Questions and answers on a nanobody for a fungal hydrophobin

The surface in question is a patch on a hydrophobin from Magnaporthaceae, where helix, strand and loop residues lie side by side. Hydrophobins are small secreted fungal proteins known for assembling at boundaries between water and air. The sequence used here may be one domain of the protein.

Target, hydrophobin: MFKSTILALGAVALLGGQAAAFNTCEANRIYCGYELIEQPEPDRTLWTIRVNAALTRAGQTPITVDKQIQSRFRCNTDRVSLTFVNFCLSTPGSFCQPRDNQACNGIDSCCLPV

The binder is a nanobody, a single antibody domain that reaches its target mainly through three loops, CDR1, CDR2 and CDR3.

Starting nanobody: DVQLVESGGGLVQPGGSLRLSCAASGDIFRILMSGWYRQAPGKQRELVATIFGSGGTLYADSVKGRFTISRDNAKNTVYLQMNSLRPEDTAVYYCNALIKRSSGKIGAYWGQGTLVTVSS

Here is the predicted structure of the unmutated complex.
Amino acid sequence: MFKSTILALGAVALLGGQAAAFNTCEANRIYCGYELIEQPEPDRTLWTIRVNAALTRAGQTPITVDKQIQSRFRCNTDRVSLTFVNFCLSTPGSFCQPRDNQACNGIDSCCLPV
Amino acid sequence: DVQLVESGGGLVQPGGSLRLSCAASGDIFRILMSGWYRQAPGKQRELVATIFGSGGTLYADSVKGRFTISRDNAKNTVYLQMNSLRPEDTAVYYCNALIKRSSGKIGAYWGQGTLVTVSS
Repeated sequence: MFKSTILALGAVALLGGQAAAFNTCEANRIYCGYELIEQPEPDRTLWTIRVNAALTRAGQTPITVDKQIQSRFRCNTDRVSLTFVNFCLSTPGSFCQPRDNQACNGIDSCCLPV
Repeated sequence: DVQLVESGGGLVQPGGSLRLSCAASGDIFRILMSGWYRQAPGKQRELVATIFGSGGTLYADSVKGRFTISRDNAKNTVYLQMNSLRPEDTAVYYCNALIKRSSGKIGAYWGQGTLVTVSS
């Protein structure tokens, strides 16, 4: 009894696996670096490369881990490349808030406190 | 409603070790990200290490191979094991965390800091 219909539920759980790919962003939305980089491989490496490219183009060198994770990046219209916006830790105590935080605007990340 | 308290700082000789703790208390539904920062006199605060909710870690290049960040979810505590300490590691060490509270609201919290002095 358990094994017939319930085994079908086990197959559904396998299809709902944790490793949904995240390899494109939403065009024109602004992300914290950690929202892009905190992924399973290979997407973590992919987003780290893209973040570093954006930092380099913006003259944010040398690249440090805090610039990688606590900077804001705009997703470009190609949905794969990024434009550096700002580094939240330039303001002491400030921290990049995730996109869904209503203390910002609920759709784009922001630095708080300002 | 959420408080972070660091401990474990002190005076240590070069080549020595210290273990820092950051205990979170209050309304904690989930710690989304946590880390250690340090600030030496006259310098900007810098990231030392971070640990994500997933367990992934990142380190500043200056501490890779010497420092290890870890967490104990049951105790809501984050640790920094510091080995092979050097005089340039002398700083006030701050923990921080991005925390989702039971209401669903997300905030960033900082501890008061703990002093680490590496000196002969």

Residues are numbered sequentially along each chain shown, not by an antibody scheme. Every structure here, and every rise, fall or standstill in affinity, is a computer estimate, not a laboratory measurement.

In the starting model, the patch is largely greasy and aromatic, with target residues Tyr34, Val65, Ile69, Leu89, Phe95 and Pro98, but it also holds the acidic Glu38 and Asp66. Binder CDR1 residue Met33 and CDR3 residues Asn96, Leu98 and Ala108 gather around target Phe95. CDR2 lies over the helical side: its Thr50 meets Ile69, Phe52 and Ser54 meet Glu38, and Leu58 meets Val65. Framework residues Tyr37, Leu47 and Trp110 complete the contact. In each round, replacements are made on the baseline, the best design up to that point.

1. Q: What happens when two CDR2 residues both become larger, through p.Thr50Leu and p.Tyr59Trp?
A: Predicted affinity is much lower, and the baseline stays as it is. Before the change, Thr50 rests on target Ile69, while Tyr59 only grazes Val65. The variant has no reliably modelled position on the target, so there are no new contacts to compare. Both replacements add bulk, and crowding is a possible cause, but the round cannot say which one matters more.

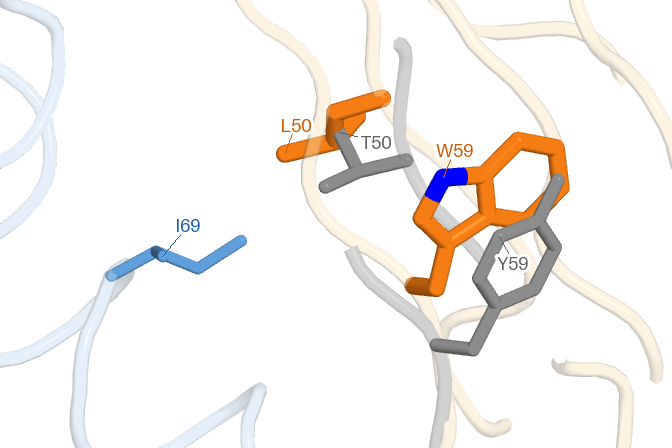
Close-up of p.Thr50Leu and p.Tyr59Trp near target Ile69, with the old side chains gray, the new ones orange and the target residue blue. In every panel, a dashed line is a polar contact in that particular model; a bond that most other predictions lack is treated as absent in the text.

2. Q: Leu98 sits in CDR3. What does a long, positively charged side chain do there, as p.Leu98Arg?
A: It makes predicted affinity much lower, so Leu98 stays. The leucine lies against target Tyr34, Phe95 and Pro98. Arg98 keeps only Tyr34, which it both touches and hydrogen-bonds. Around it, Met33 loses Phe95, Tyr37 loses Leu89, and Ser54 loses its hydrogen bond to Glu38, although Leu47, Phe52 and Trp110 each pick up a contact. A likely reason is that a charged group is a poor substitute for a greasy one beside Phe95 and Pro98.

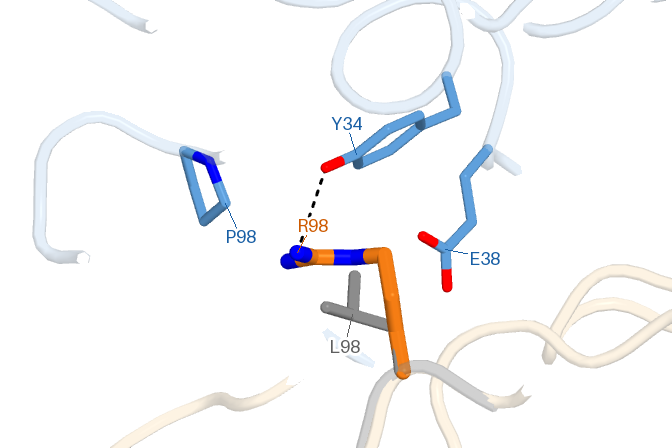
Close-up of p.Leu98Arg with target Tyr34, Glu38 and Pro98, the old binder laid onto the new pose.

3. Q: Gly56, in CDR2, has no side chain beyond a hydrogen. What follows from giving it one, as p.Gly56Leu?
A: Predicted affinity is higher, and Leu56 is carried forward into the baseline. Glycine merely comes near target Arg44, whereas Leu56 lies against both Arg44 and Glu38. Nearby, binder Phe52 also gains contact with Tyr34. The gain probably reflects the extra surface that leucine buries, since even charged residues such as Arg44 and Glu38 have carbon-rich stretches that a greasy side chain can cover.

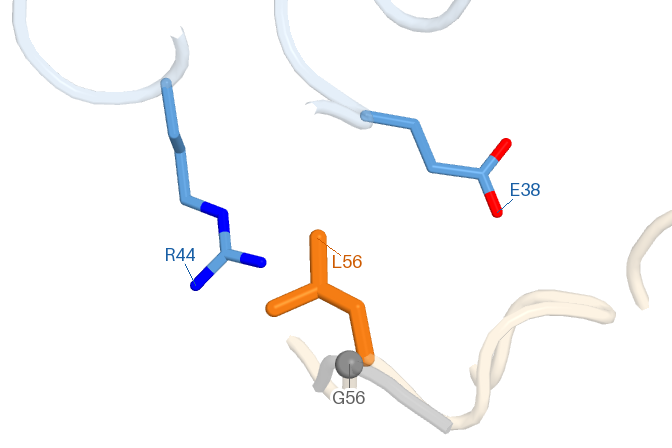
Close-up of p.Gly56Leu with target Glu38 and Arg44.

4. Q: In CDR1, how does a broad aromatic ring system compare with a flexible methionine, as p.Met33Trp?
A: Predicted affinity is again higher, and Trp33 joins Leu56 in the baseline. Old and new side chains touch the same two target residues, Tyr34 and Phe95. The surroundings shift: Tyr37 gains a hydrogen bond and packing with Asp66, and Phe52 reaches Ile69, while Asn96 gives up Phe95 and Leu98 gives up both Phe95 and Pro98. Tryptophan's larger aromatic face plausibly suits two aromatic partners better, enough to outweigh the lost CDR3 contacts.

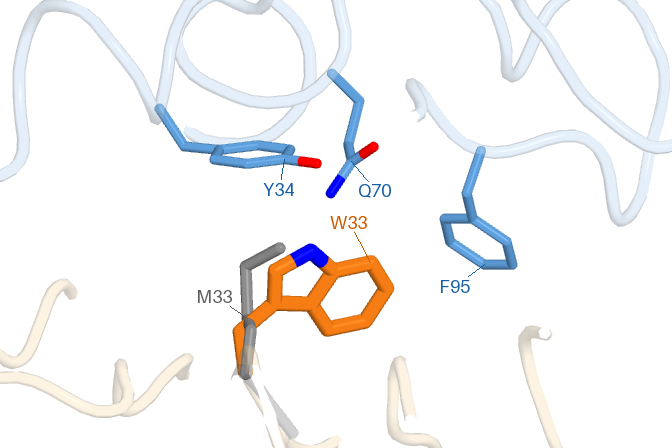
Close-up of p.Met33Trp with target Tyr34, Gln70 and Phe95.

5. Q: Position 56 now holds leucine. Does a still larger side chain change matters, as p.Leu56Trp?
A: Hardly: predicted affinity is about the same, and the baseline keeps Leu56. Both side chains lie on target Ile37, Glu38 and Arg44. Elsewhere there is a simple trade on Ile69, which Leu58 gains and Thr50 loses. Leucine may already cover most of what this spot offers, leaving the extra rings little to add.

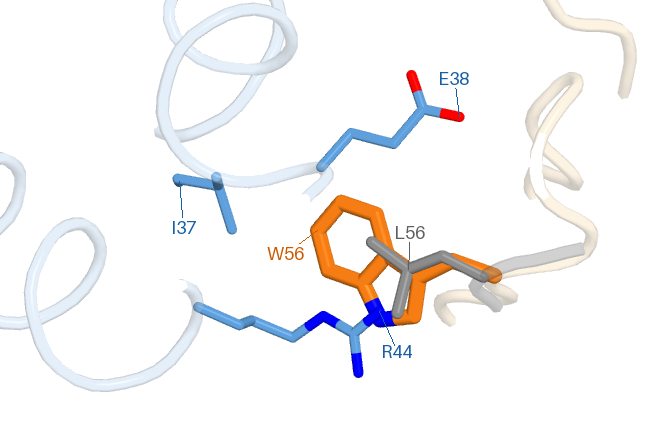
Close-up of p.Leu56Trp with target Ile37, Glu38 and Arg44.

6. Q: Two neighbors in CDR2 change together, p.Phe52Asn and p.Gly53Arg. One loses an aromatic ring and the other gains a positive charge. What is the result?
A: Predicted affinity is much lower, and neither replacement is kept. Phe52 covers Tyr34, Glu38 and Ile69, but Asn52 holds only Glu38. Arg53 does form a salt bridge with target Asp100, where Gly53 had only come close to Glu38. Meanwhile, Ser54 loses its backbone and side-chain hydrogen bonds to Glu38. The new charge pair evidently does not make up for the losses in the model, though the round cannot divide the blame between the two replacements.

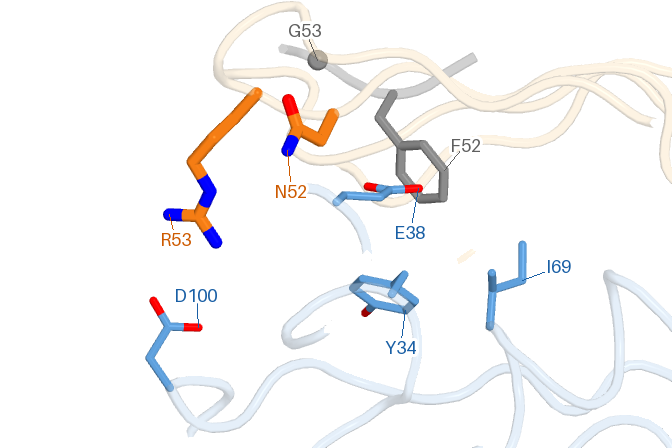
Close-up of p.Phe52Asn and p.Gly53Arg with target Tyr34, Glu38, Ile69 and Asp100.

7. Q: Late in CDR3, what does a rigid proline do in place of a small alanine, as p.Ala108Pro?
A: Predicted affinity is about the same, and Ala108 remains in the baseline. Alanine touches target Phe95; proline does too, and adds Pro113. That extra contact brings no predicted benefit, and the contacts alone do not show why.

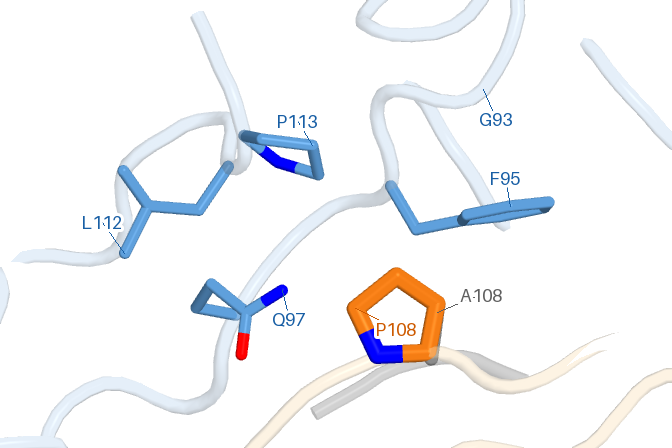
Close-up of p.Ala108Pro with target Gly93, Phe95, Gln97, Leu112 and Pro113.

8. Q: CDR2 changes at two places, p.Phe52Lys and p.Ser54Asn. How do a charged chain and a slightly larger polar one fare?
A: Predicted affinity is much lower, and the baseline is unchanged. There, Phe52 covers Tyr34, Glu38 and Ile69, while Ser54 packs against Glu38 and hydrogen-bonds to it through both backbone and side chain. The variant cannot be placed with confidence, so the fate of these contacts is unknown. Lysine's charge suits Glu38 in principle but not the greasy Ile69, which may contribute; the part played by Asn54 stays open.

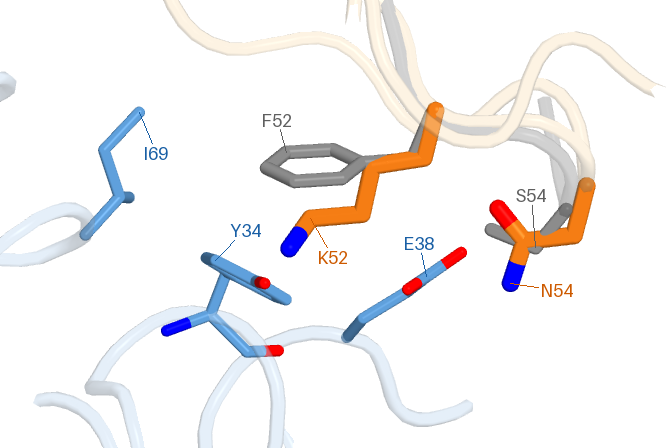
Close-up of p.Phe52Lys and p.Ser54Asn with target Tyr34, Glu38 and Ile69, the variant laid onto the earlier design's pose.

9. Q: Further along CDR2, what comes of p.Thr57Asp together with p.Leu58Tyr?
A: Predicted affinity is much lower, so both original residues stay. Thr57 has no steady contact with the target, whereas Leu58 lies on Val65. Once more the model offers no dependable placement for the variant. An added negative charge near target Asp66 could be unfavorable, but this is only a possibility, and the two replacements are not separated.

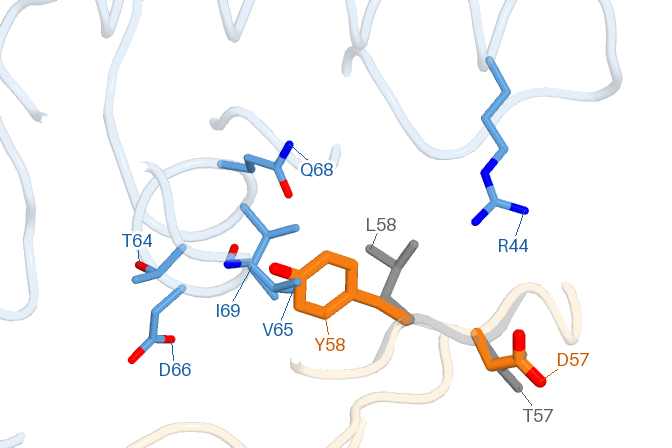
Close-up of p.Thr57Asp and p.Leu58Tyr with target Arg44, Thr64, Val65, Asp66, Gln68 and Ile69.

10. Q: Two greasy residues give way to other greasy residues, p.Leu32Ile in CDR1 and p.Phe52Leu in CDR2. Does shape alone matter?
A: Predicted affinity is higher, and both replacements enter the baseline. Leu32 only skirts target Pro98, while Ile32 settles against Tyr34. Leu52 keeps Phe52's contacts with Tyr34 and Glu38 but gives up Ile69, and Leu56 loses Glu38. Perhaps these smaller shifts let the greasy side chains share Tyr34 more comfortably, but the pair was only tested together, so neither can claim the gain.

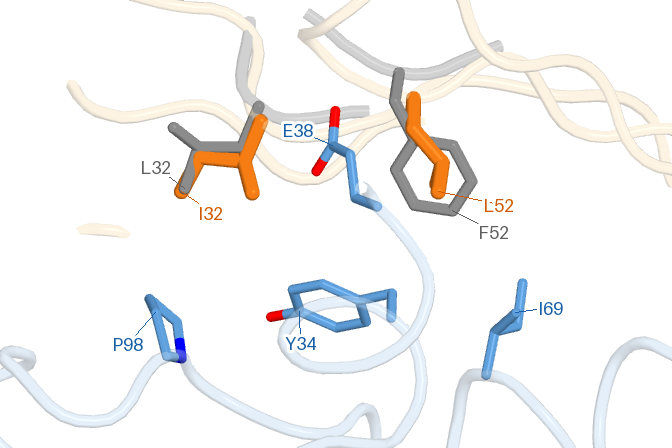
Close-up of p.Leu32Ile and p.Phe52Leu with target Tyr34, Glu38, Ile69 and Pro98.

11. Q: What if CDR1 loses its tryptophan while CDR2 regains its phenylalanine, as p.Trp33Leu and p.Leu52Phe?
A: Predicted affinity is much lower, and the baseline holds. Trp33 spans Tyr34, Gln70 and Phe95; Leu33 keeps only Tyr34. Phe52 touches the same Tyr34 and Glu38 as Leu52. Tyr37 also loses Phe95, though Asn96 gains it and the backbone of Thr57 hydrogen-bonds to Arg44. The lost aromatic surface at position 33 is the more visible change, but the paired test does not prove it is the cause.

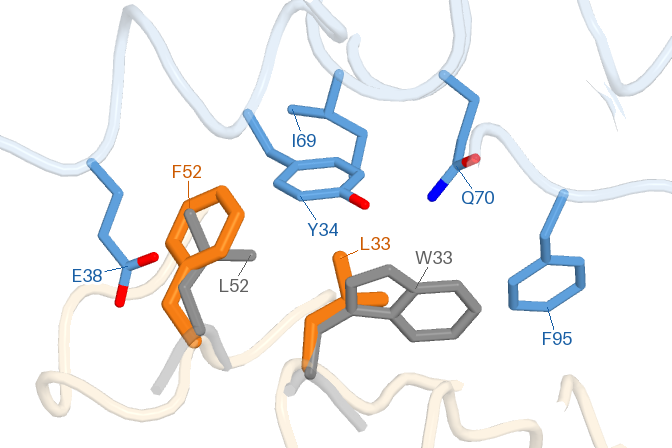
Close-up of p.Trp33Leu and p.Leu52Phe with target Tyr34, Glu38, Ile69, Gln70 and Phe95.

12. Q: Leu58 in CDR2 is tested by itself, as p.Leu58Pro. Can proline stand in for leucine?
A: Not fully: predicted affinity is lower, and Leu58 stays. Both residues rest on target Val65, so the listed contacts do not explain the drop. Proline's stiffer backbone may suit this stretch less well.

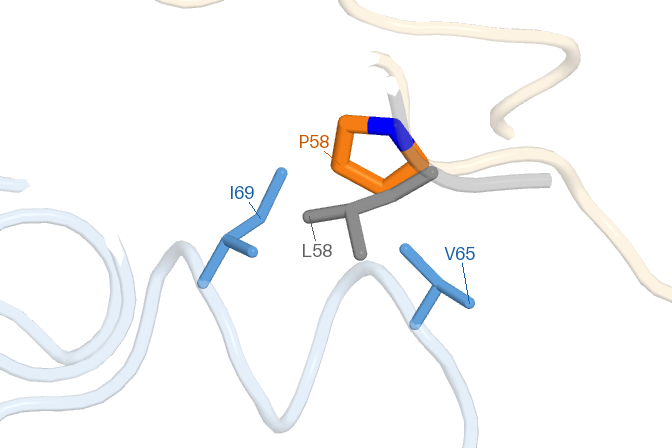
Close-up of p.Leu58Pro with target Val65 and Ile69.

13. Q: Side by side in CDR2, what do p.Gly53Pro and p.Ser54Ile do?
A: They leave predicted affinity lower, and the baseline does not change. The backbone of Gly53 hydrogen-bonds to Glu38; Pro53 only packs against it. Ile54 keeps Ser54's backbone hydrogen bond and its packing on Glu38, and adds Gln39, but the side-chain hydrogen bond is gone. Isoleucine's side chain cannot form one, which probably costs something next to an acidic residue, though Pro53 may share the blame.

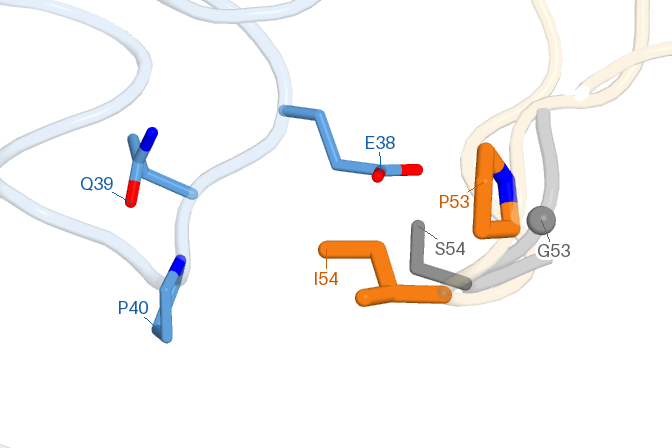
Close-up of p.Gly53Pro and p.Ser54Ile with target Glu38, Gln39 and Pro40.

14. Q: The same two positions now take long side chains, p.Gly53Met and p.Ser54Arg. What changes?
A: Very little: predicted affinity is about the same, and the baseline keeps Gly53 and Ser54. Met53 retains the backbone hydrogen bond to Glu38. Arg54 retains its own backbone bond and the packing, adds contact with Ala19, and uses its side chain to hydrogen-bond to the backbone of Glu38. Leu56 also touches Glu38 again. Keeping polar contact with Glu38 may be what holds the prediction level.

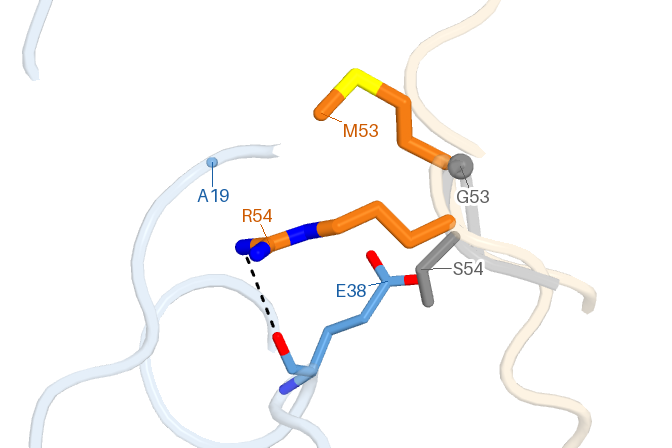
Close-up of p.Gly53Met and p.Ser54Arg with target Ala19 and Glu38.

15. Q: What if two greasy contact residues both shrink, as p.Trp33Thr and p.Leu52Ala?
A: Predicted affinity is much lower, and both larger residues stay. Trp33 covers Tyr34, Gln70 and Phe95, and Leu52 covers Tyr34 and Glu38. The shrunken variant has no pose that can be trusted. Losing greasy surface at two points is a reasonable explanation, without showing which loss weighs more.

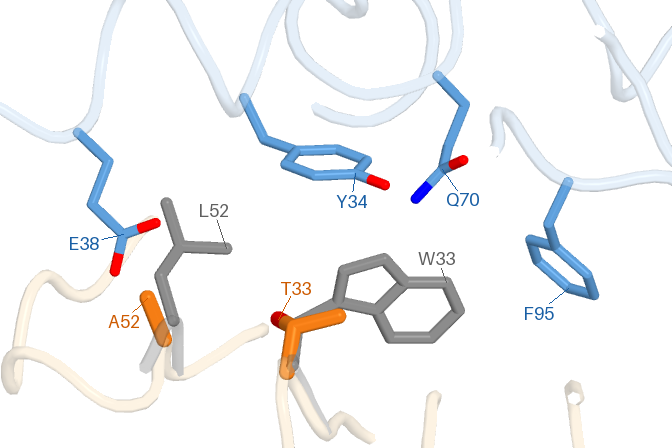
Close-up of p.Trp33Thr and p.Leu52Ala with target Tyr34, Glu38, Gln70 and Phe95, the variant laid onto the earlier design's pose.

16. Q: Position 52 lies near acidic Glu38. Does a positive charge there help, as p.Leu52Arg alone?
A: No: predicted affinity is much lower, and Leu52 stays. The leucine rests on Tyr34 and Glu38, while the arginine variant has no credible modelled placement. The possible attraction to Glu38 apparently does not offset the loss of a greasy side chain.

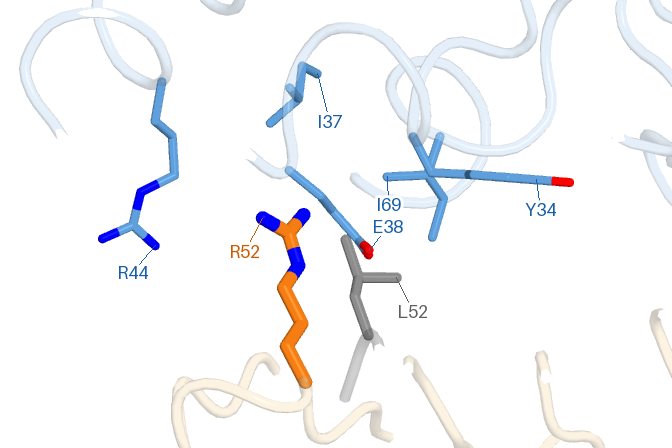
Close-up of p.Leu52Arg with target Tyr34, Ile37, Glu38, Arg44 and Ile69.

The best design overall is therefore the baseline from round 10, which carries p.Leu32Ile, p.Met33Trp, p.Phe52Leu and p.Gly56Leu. Its predicted affinity is much higher than that of the starting nanobody, and its modelled interface is confident.

Final nanobody: DVQLVESGGGLVQPGGSLRLSCAASGDIFRIIWSGWYRQAPGKQRELVATILGSGLTLYADSVKGRFTISRDNAKNTVYLQMNSLRPEDTAVYYCNALIKRSSGKIGAYWGQGTLVTVSS

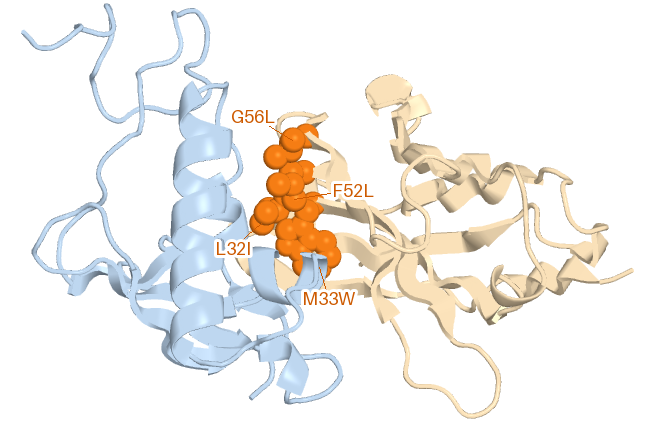
The whole final complex, with the target pale blue, the binder pale orange and the side chains that differ from the start shown as orange spheres.

What does this target want from a binder? The predictions favor a greasy, well-filled center with polar contacts at its edge. At position 33, tryptophan suits Tyr34 and Phe95 better than methionine; leucine and threonine fared badly there, though only in paired tests. Position 52 favors a greasy side chain: arginine alone is strongly disfavored, and asparagine, lysine and alanine each appeared in poor pairs. Leucine at 56 improves on glycine, and tryptophan adds nothing further. Leu58 is better kept than changed to proline. An arginine at 98 is best avoided.

Next to Glu38, residues 53 and 54 are expected to do best when their hydrogen bonds survive; serine or arginine at 54 fits that pattern, but the neighboring changes leave some doubt. Position 108 accepts alanine or proline. Framework residues Tyr37, Leu47 and Trp110, along with Ile106 in CDR3, also support the modelled interface, but none was varied, so their importance is inferred from contacts alone.